Interviewer: A tryptophan on a loop stands out at this site on the target, UPF0235 protein Arcve_1935 from Archaeoglobales. The binder is a nanobody, numbered sequentially rather than by an antibody scheme.

The target is: MKIRDAIKAASNGVYISIEVTPNSKQSCVYGYNEWRKSIAVRVKAPPKGGKANAEIVELFSKIFRKKVEIVKGHTSSQKVIFVHSASPQEVESLLVKSLEK

The starting design is: QVQLVESGGGSVQAGGSLRLSCAASGTISNIFIMGWFRQAPGKEREGVAALNLYDGSLYYADSVKGRFTVSLDNAKNTVYLQMNSLKPEDTALYYCAAQVLRPSGGRYRLTPTYWGQGTQVTVSA

Co-folded model of the target and the binder:
């Protein structure tokens, strides 16, 4: 299993592919979808509207201690986030730590 | 702790159909995604189809959309891959795979993907 496949380097940050499950008891990173090469994420918010997106940004901003925005898939369970001022290695390390909690 | 056993592979002419089966046993209550990968000689292993058992969502590779269908029989803990309109390009070793959730209680840990041994599908022109 290689979560690095969900991470793509860019100028001044990284993109991360995620798959979001709404209406959950928790807001957390919980696994990896090897077919989609996407980090599996669950959020409490319902699937529609900005509440799920805001929860995702808050969750990942806390994990990375960096500015995070959704750049693709605003209305889809398959999203791409951008983490500013981060390297692929830094992001991978923090995602692994979050999964081990 | 999860064992996956594939069956249903074989040889078929182009345009034909096959149905693959993957029976799961062991600590199966923690499986959250089940599905299929394939690997042709000299190529990288690629995802084919998957079912998220938590929310029912489906994945299909673009090359198989409209031709392949993944489904689950909960009573038998068995996932199927119905392959229709088969092409020579579908020739590969097909692997069942499962992703699991970590123990309940809100703690998560990366687990290895569980793999079956593979079942050969050969499609002749």

What surrounds that tryptophan?

Designer: Target Trp35 lies between Glu34 and Arg36, and the nanobody's framework and all three binding loops, the CDRs, gather around it. CDR3 also reaches target Tyr30, on a strand, and Leu99, in a helix. All structures and binding changes here come from a model's predictions for each mutant, not from measurement.

Interviewer: Binder Thr113, in CDR3, hydrogen-bonds to target Glu34. Briefly: Thr113Phe and binding?

Designer: Impairs it, the model predicts. The ring rests on target Glu34 and Trp35 without that bond. Binder Arg45 and Tyr59 gain polar contacts, but binder Gln99 loses its bond to the target's Tyr32 backbone, so the bulk may disturb its neighbours.

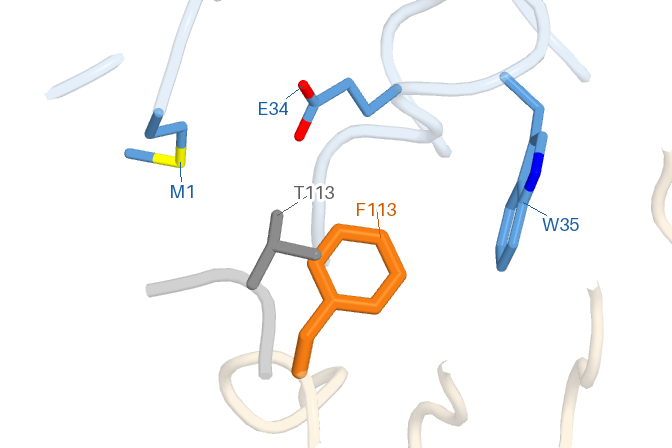
Thr113Phe beside target Glu34 and Trp35, with the old side chain gray, the new one orange and target residues blue. Only one of the repeated predictions is pictured each time, with dashes for its possible hydrogen bonds; the discussion ignores those that don't recur across predictions.

Interviewer: Met34 in CDR1 grazes target Trp35, while Val100 in CDR3 has no stable contact. Can you tell me whether Met34Val with Val100Leu improves affinity?

Designer: No, predicted affinity drops. The contacts stay much the same and don't explain the loss.

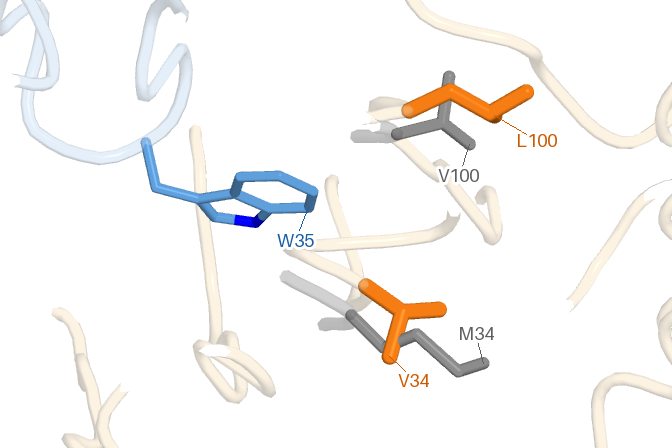
Met34Val and Val100Leu, with target Trp35.

Interviewer: Tyr59 in CDR2 lies against target Trp35 and Arg36. Gln99 in CDR3 touches that tryptophan too and bonds to the target's Tyr32 backbone. Gain, loss or no change from Tyr59Leu with Gln99Ile?

Designer: A large predicted loss, and the model finds no convincing placement for the binder. Removing an aromatic ring and a hydrogen-bonding amide may undo the pocket around the tryptophan, though their shares can't be separated.

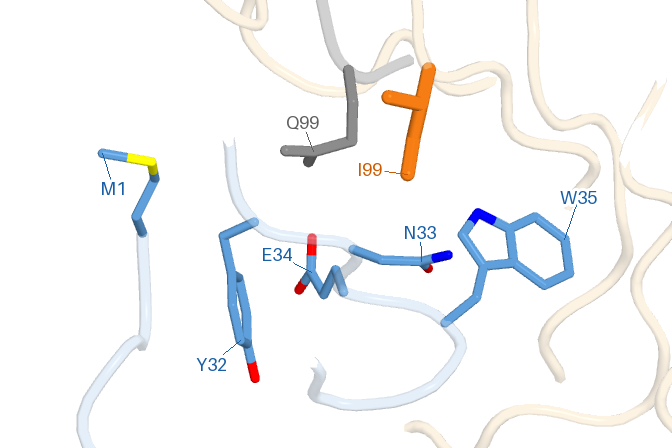
Gln99Ile near target Tyr32, Glu34 and Trp35.

Interviewer: Ala50 in CDR2 sits against target Trp35. Does Ala50Val give better affinity than the working design has?

Designer: No, poorer predicted affinity. Valine still meets the tryptophan, and binder Leu110 picks up target Gly31, but binder Leu58 loses its backbone bond to target Arg36. The branched side chain probably crowds a snug fit.

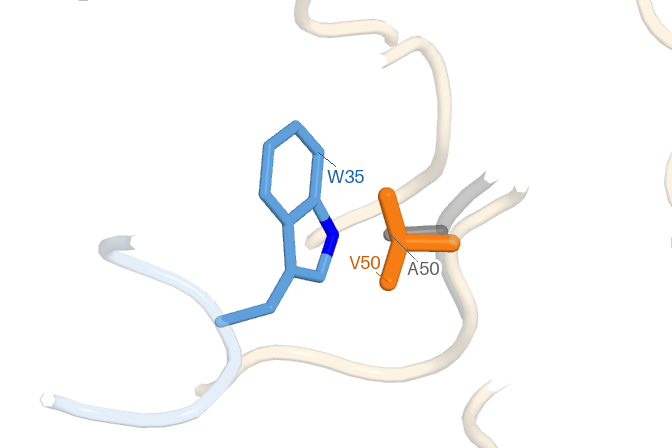
Ala50Val beside target Trp35.

Interviewer: Asp55 in CDR2 only brushes target Thr21. Evaluate Asp55Arg: better binder, worse binder, or equivalent?

Designer: Equivalent, as modelled, so Asp55 stays. Arginine forms a salt bridge with target Glu19 and hydrogen bonds to Thr21, Ser77 and the Val20 backbone. Perhaps these merely repay the cost of immobilizing and desolvating a long side chain.

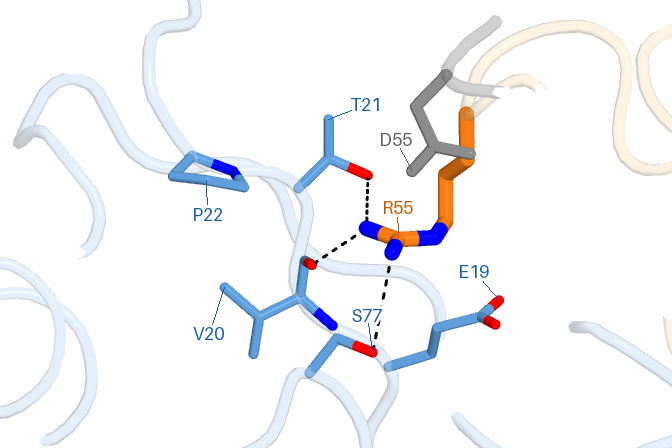
Asp55Arg with target Glu19, Val20, Thr21 and Ser77.

Interviewer: Tyr108 in CDR3 covers target Cys28 and Tyr30, hydrogen-bonds to Arg42 and pairs backbones with Glu100. Thr113 bonds to target Glu34. By your best estimate, does Tyr108Pro with Thr113Ala strengthen, weaken or preserve binding?

Designer: Weakens it, by this estimate. Proline lies against target Leu99 and Glu100, away from the strand, and alanine has no lasting contact. Binder Leu110 gains target Ile3, but binder Gln99 loses its bond to target Tyr32. With this loop arrangement, the lost bonds seem to go uncompensated.

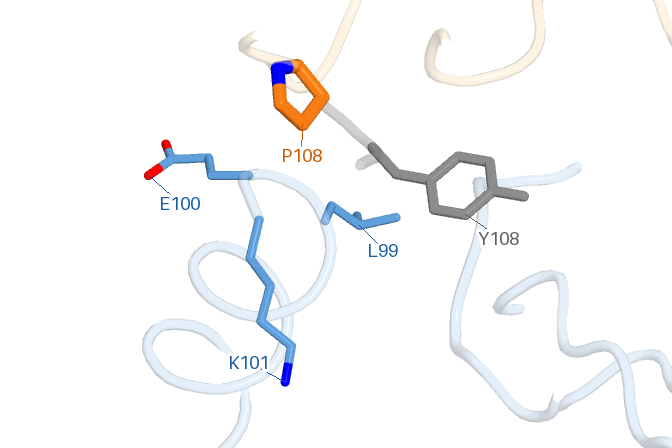
Tyr108Pro near target Leu99 and Glu100, with the old binder laid onto the new pose.

Interviewer: Binder Gly35, in CDR1, lightly touches target Trp35. Briefly: Gly35Leu and binding?

Designer: Impairs it severely in the prediction, leaving no reliable pose. Glycine has no side chain, so leucine probably occupies space the tryptophan needs.

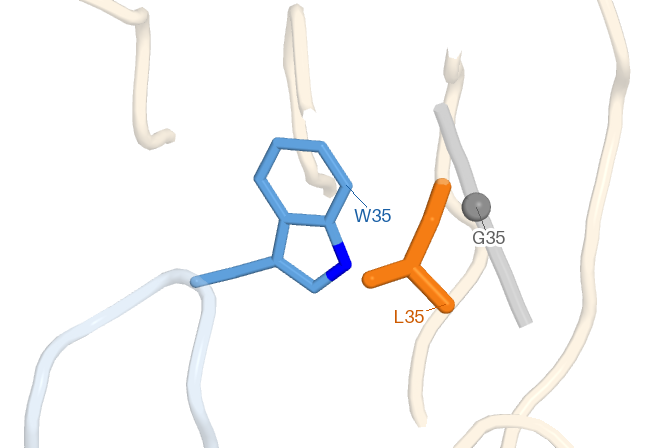
Gly35Leu beside target Trp35.

Interviewer: Phe32 in CDR1 rests on target Ala40, and Pro103 in CDR3 has no regular partner. Can you say whether Phe32Leu with Pro103Arg improves affinity?

Designer: Yes, predicted affinity improves, and this mutant becomes the working design. Leucine just skims target Tyr30 and arginine finds no partner, so the contacts don't explain it. Replacing proline might let CDR3 settle differently, but neither change is tested alone.

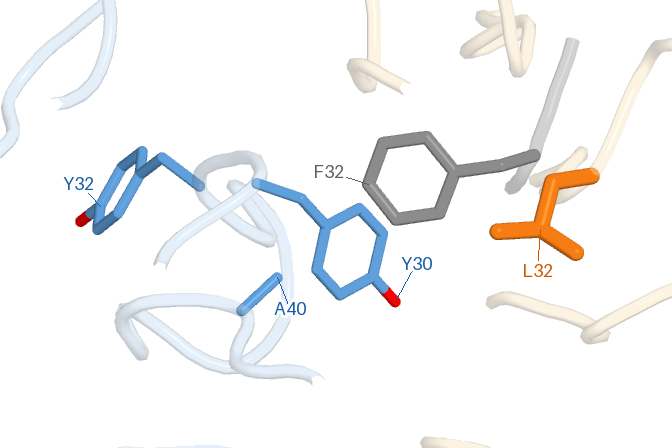
Phe32Leu with target Tyr30, Tyr32 and Ala40.

Interviewer: Arg107 in CDR3 now leans on target Gln26 and Lys101, and Thr113 still bonds to target Glu34. Gain, loss or no change from Arg107Lys with Thr113Glu?

Designer: A large computed loss. Lysine scarcely reaches those two partners, and the new glutamate presses against target Glu34. Repulsion between the negative charges is a plausible cause, though the lysine may contribute.

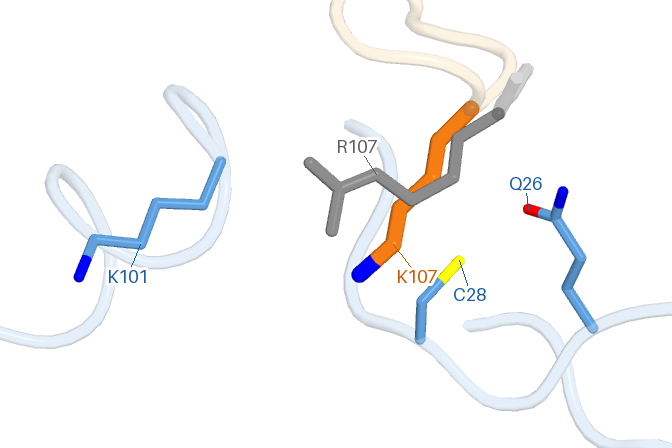
Arg107Lys with target Gln26, Cys28 and Lys101.

Interviewer: Leu53 in CDR2 has no consistent target contact. Does Leu53Arg give better affinity than the working design has?

Designer: No, about equal predicted affinity, and leucine stays. Arginine also misses the target, which probably explains the indifference. Elsewhere, binder Leu110 gains target Gly31 while binder Arg109 loses a bond to the target's Lys101 backbone.

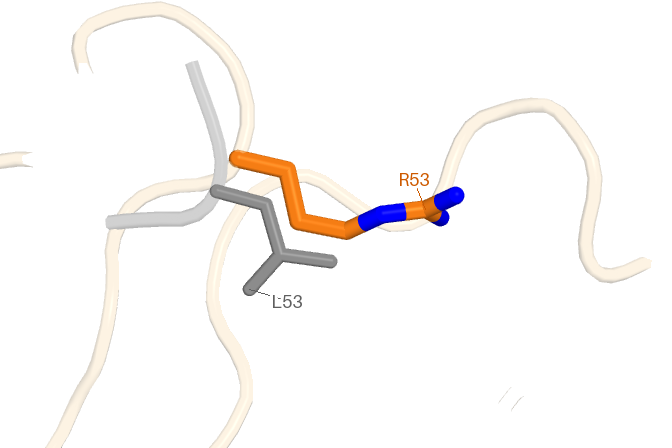
Leu53Arg, with no target residue close enough to draw.

Interviewer: Leu58 in CDR2 makes a backbone bond to target Arg36, and Tyr108 now makes one to target Gln26. Evaluate Leu58His with Tyr108Pro: better, worse or equivalent?

Designer: A better binder, by prediction, and both changes enter the working design. Histidine keeps the backbone bond, while proline nestles against target Cys28, Tyr30 and Arg42. Unlike in the earlier proline mutant, its ring reaches the strand, and tyrosine had already lost its contacts there. That may explain the difference, although histidine could share the credit.

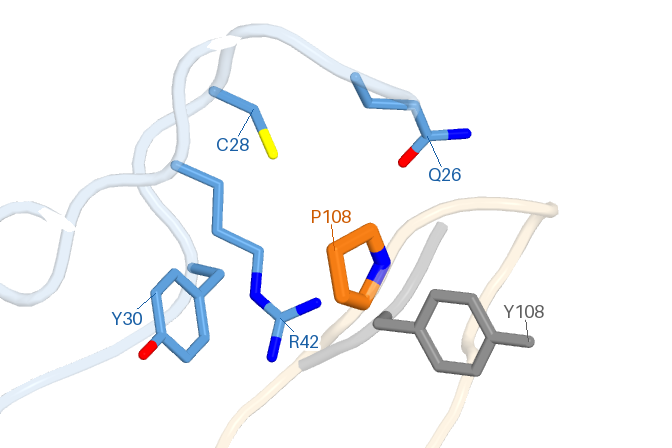
Tyr108Pro with target Gln26, Cys28, Tyr30 and Arg42.

Interviewer: Ile33 in CDR1 contacts target Trp35, and Tyr59 contacts both Trp35 and Arg36. What is your estimate for Ile33Arg with Tyr59Val: stronger, weaker or preserved binding?

Designer: Weaker, by this estimate. Both positions keep those partners, arginine adds target Asn33 and a salt bridge to Glu19, and binder Glu44 pairs with target Lys2. The charge pairs may not make up for a poorer hydrophobic enclosure of the tryptophan.

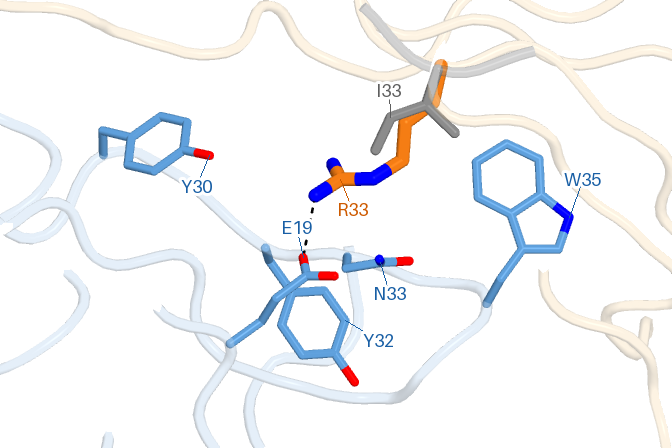
Ile33Arg with target Glu19, Asn33 and Trp35.

Interviewer: Thr113 retains its hydrogen bond to target Glu34. Briefly: Thr113Ala alone, and binding?

Designer: Improves it, the model predicts, so alanine joins the working design. It fits against target Glu34 and bonds to it through the backbone. Binder Gln99 also gains contact with that glutamate and a bond to its backbone. A small side chain seems to allow a closer approach, given the present CDR3; in the earlier paired mutant, alanine made no such contact.

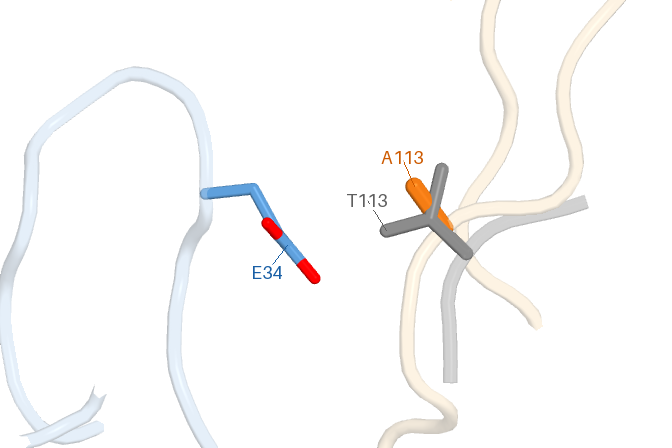
Thr113Ala beside target Glu34.

Interviewer: Gly106 in CDR3 has a backbone bond to target Gln26. Can you tell me whether Gly106Asp improves affinity?

Designer: No, predicted affinity is steady, so glycine stays. Aspartate keeps the bond, and its side chain apparently adds nothing.

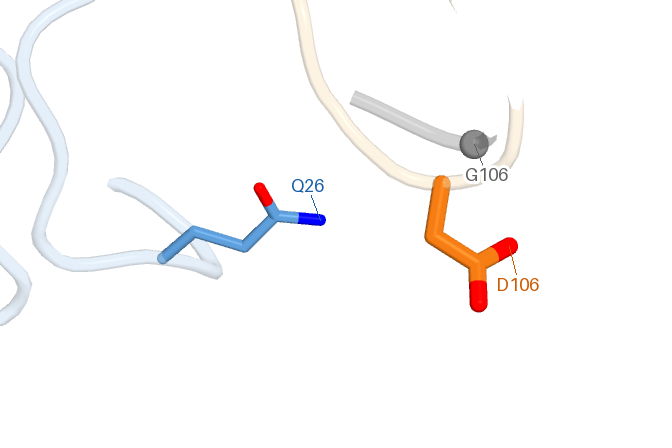
Gly106Asp beside target Gln26.

Interviewer: His58 holds target Arg36 through its backbone, and Arg107 now only skirts target Gln26, Lys101 and nearby residues. Gain, loss or no change from His58Leu with Arg107Leu?

Designer: No predicted change, and neither is kept. Leu58 preserves its bond, Leu107 grazes target Gln26 and Lys101, and binder Gly106 loses its bond to Gln26. This hints that proline mattered more than histidine in their joint gain, though the change at 107 clouds the comparison.

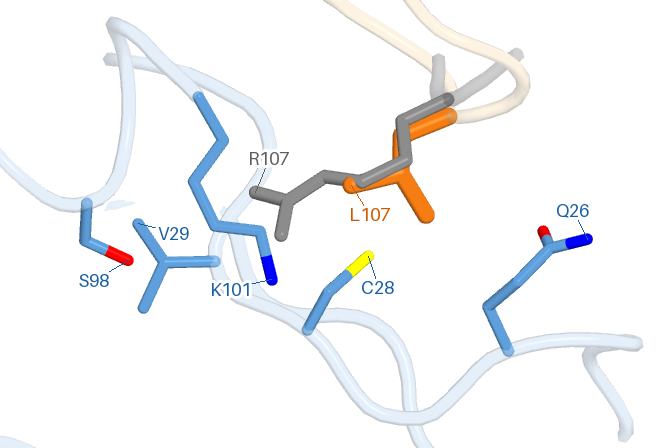
Arg107Leu near target Gln26, Cys28 and Lys101.

Interviewer: Leu32 skims target Tyr30, while Leu110 in CDR3 lies on that tyrosine and pairs with its backbone. Does Leu32Met with Leu110Pro give better affinity than the working design has?

Designer: No, far poorer predicted affinity. The binder shifts, methionine loses touch, and proline only brushes target Tyr32 and Leu99. Despite new contacts elsewhere, binder Gln99 lets go of target Glu34 and Trp35. Proline lacks a backbone NH and restricts the chain, so it may break the strand pairing, but it isn't tested alone.

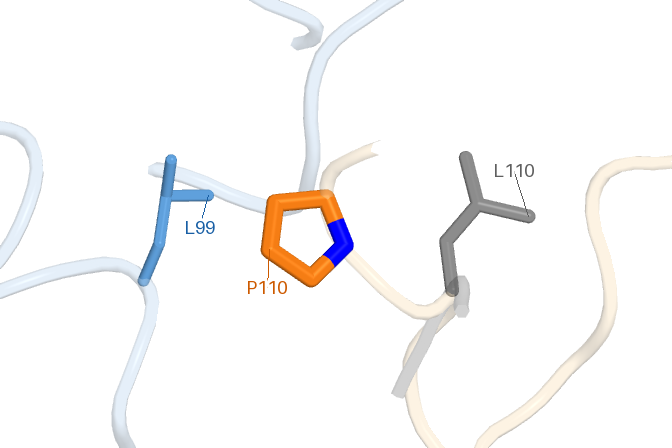
Leu110Pro near target Leu99, with the old binder laid onto the new pose.

Interviewer: Binder Leu32 and Gly35 lightly touch target Tyr30 and Trp35, respectively. Evaluate Leu32Met with Gly35Met: better, worse or equivalent?

Designer: A much worse binder, as modelled. Each methionine presses on its partner, but binder Ile33 loses target Trp35, framework Trp36 loses its backbone bond to it, and framework Phe37 loses target Glu34. Like leucine before it, methionine at 35 probably crowds the tryptophan, although the change at 32 may add to the loss.

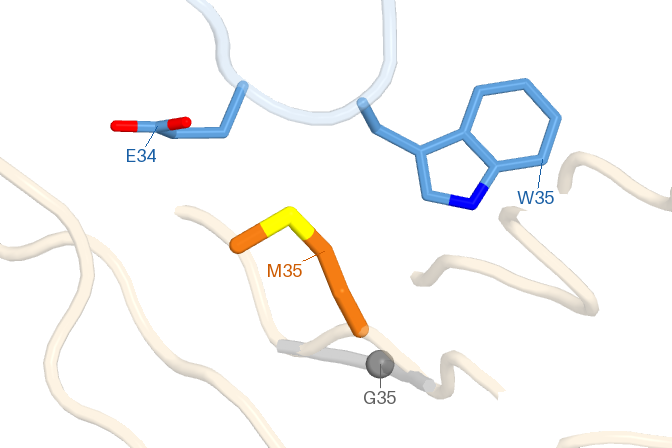
Gly35Met with target Glu34 and Trp35.

Interviewer: Which design comes out best overall?

Designer: The one carrying Phe32Leu, Leu58His, Pro103Arg, Tyr108Pro and Thr113Ala. It has a confidently modelled interface and is predicted to bind far better than the start.

Its sequence is: QVQLVESGGGSVQAGGSLRLSCAASGTISNILIMGWFRQAPGKEREGVAALNLYDGSHYYADSVKGRFTVSLDNAKNTVYLQMNSLKPEDTALYYCAAQVLRRSGGRPRLTPAYWGQGTQVTVSA

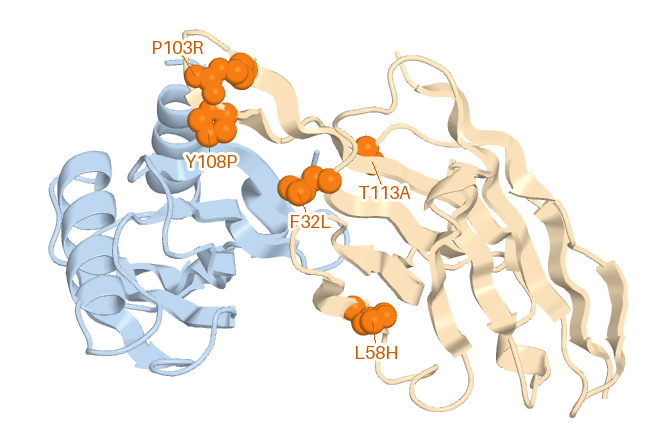
The final complex, with the target pale blue, the binder pale orange and side chains that differ from the start as orange spheres.

Interviewer: What does this target want from a binder?

Designer: The predictions favor a roomy, largely hydrophobic pocket for target Trp35. On the binder, that means small Gly35 and Ala50, with Ile33, Phe37, Tyr59 and Ala97 around them, and Gln99 bonding to the target's backbone. Binder Trp36, Ala49 and position 58 secure the same target loop through their own backbones.

In CDR3, they favor Leu110 pairing with target Tyr30, compact Pro108 against the strand, Arg109 bonding to the backbone around target Leu99, and small, uncharged Ala113 beside target Glu34. The proline and alanine appear to depend on the surrounding loop.

They argue against bulk at binder positions 35, 50 and 113 and, less certainly because those changes come in pairs, against negative charge at 113, proline at 110 and smaller aliphatic residues at 59. Extra salt bridges at the rim bring no predicted gain in these mutants.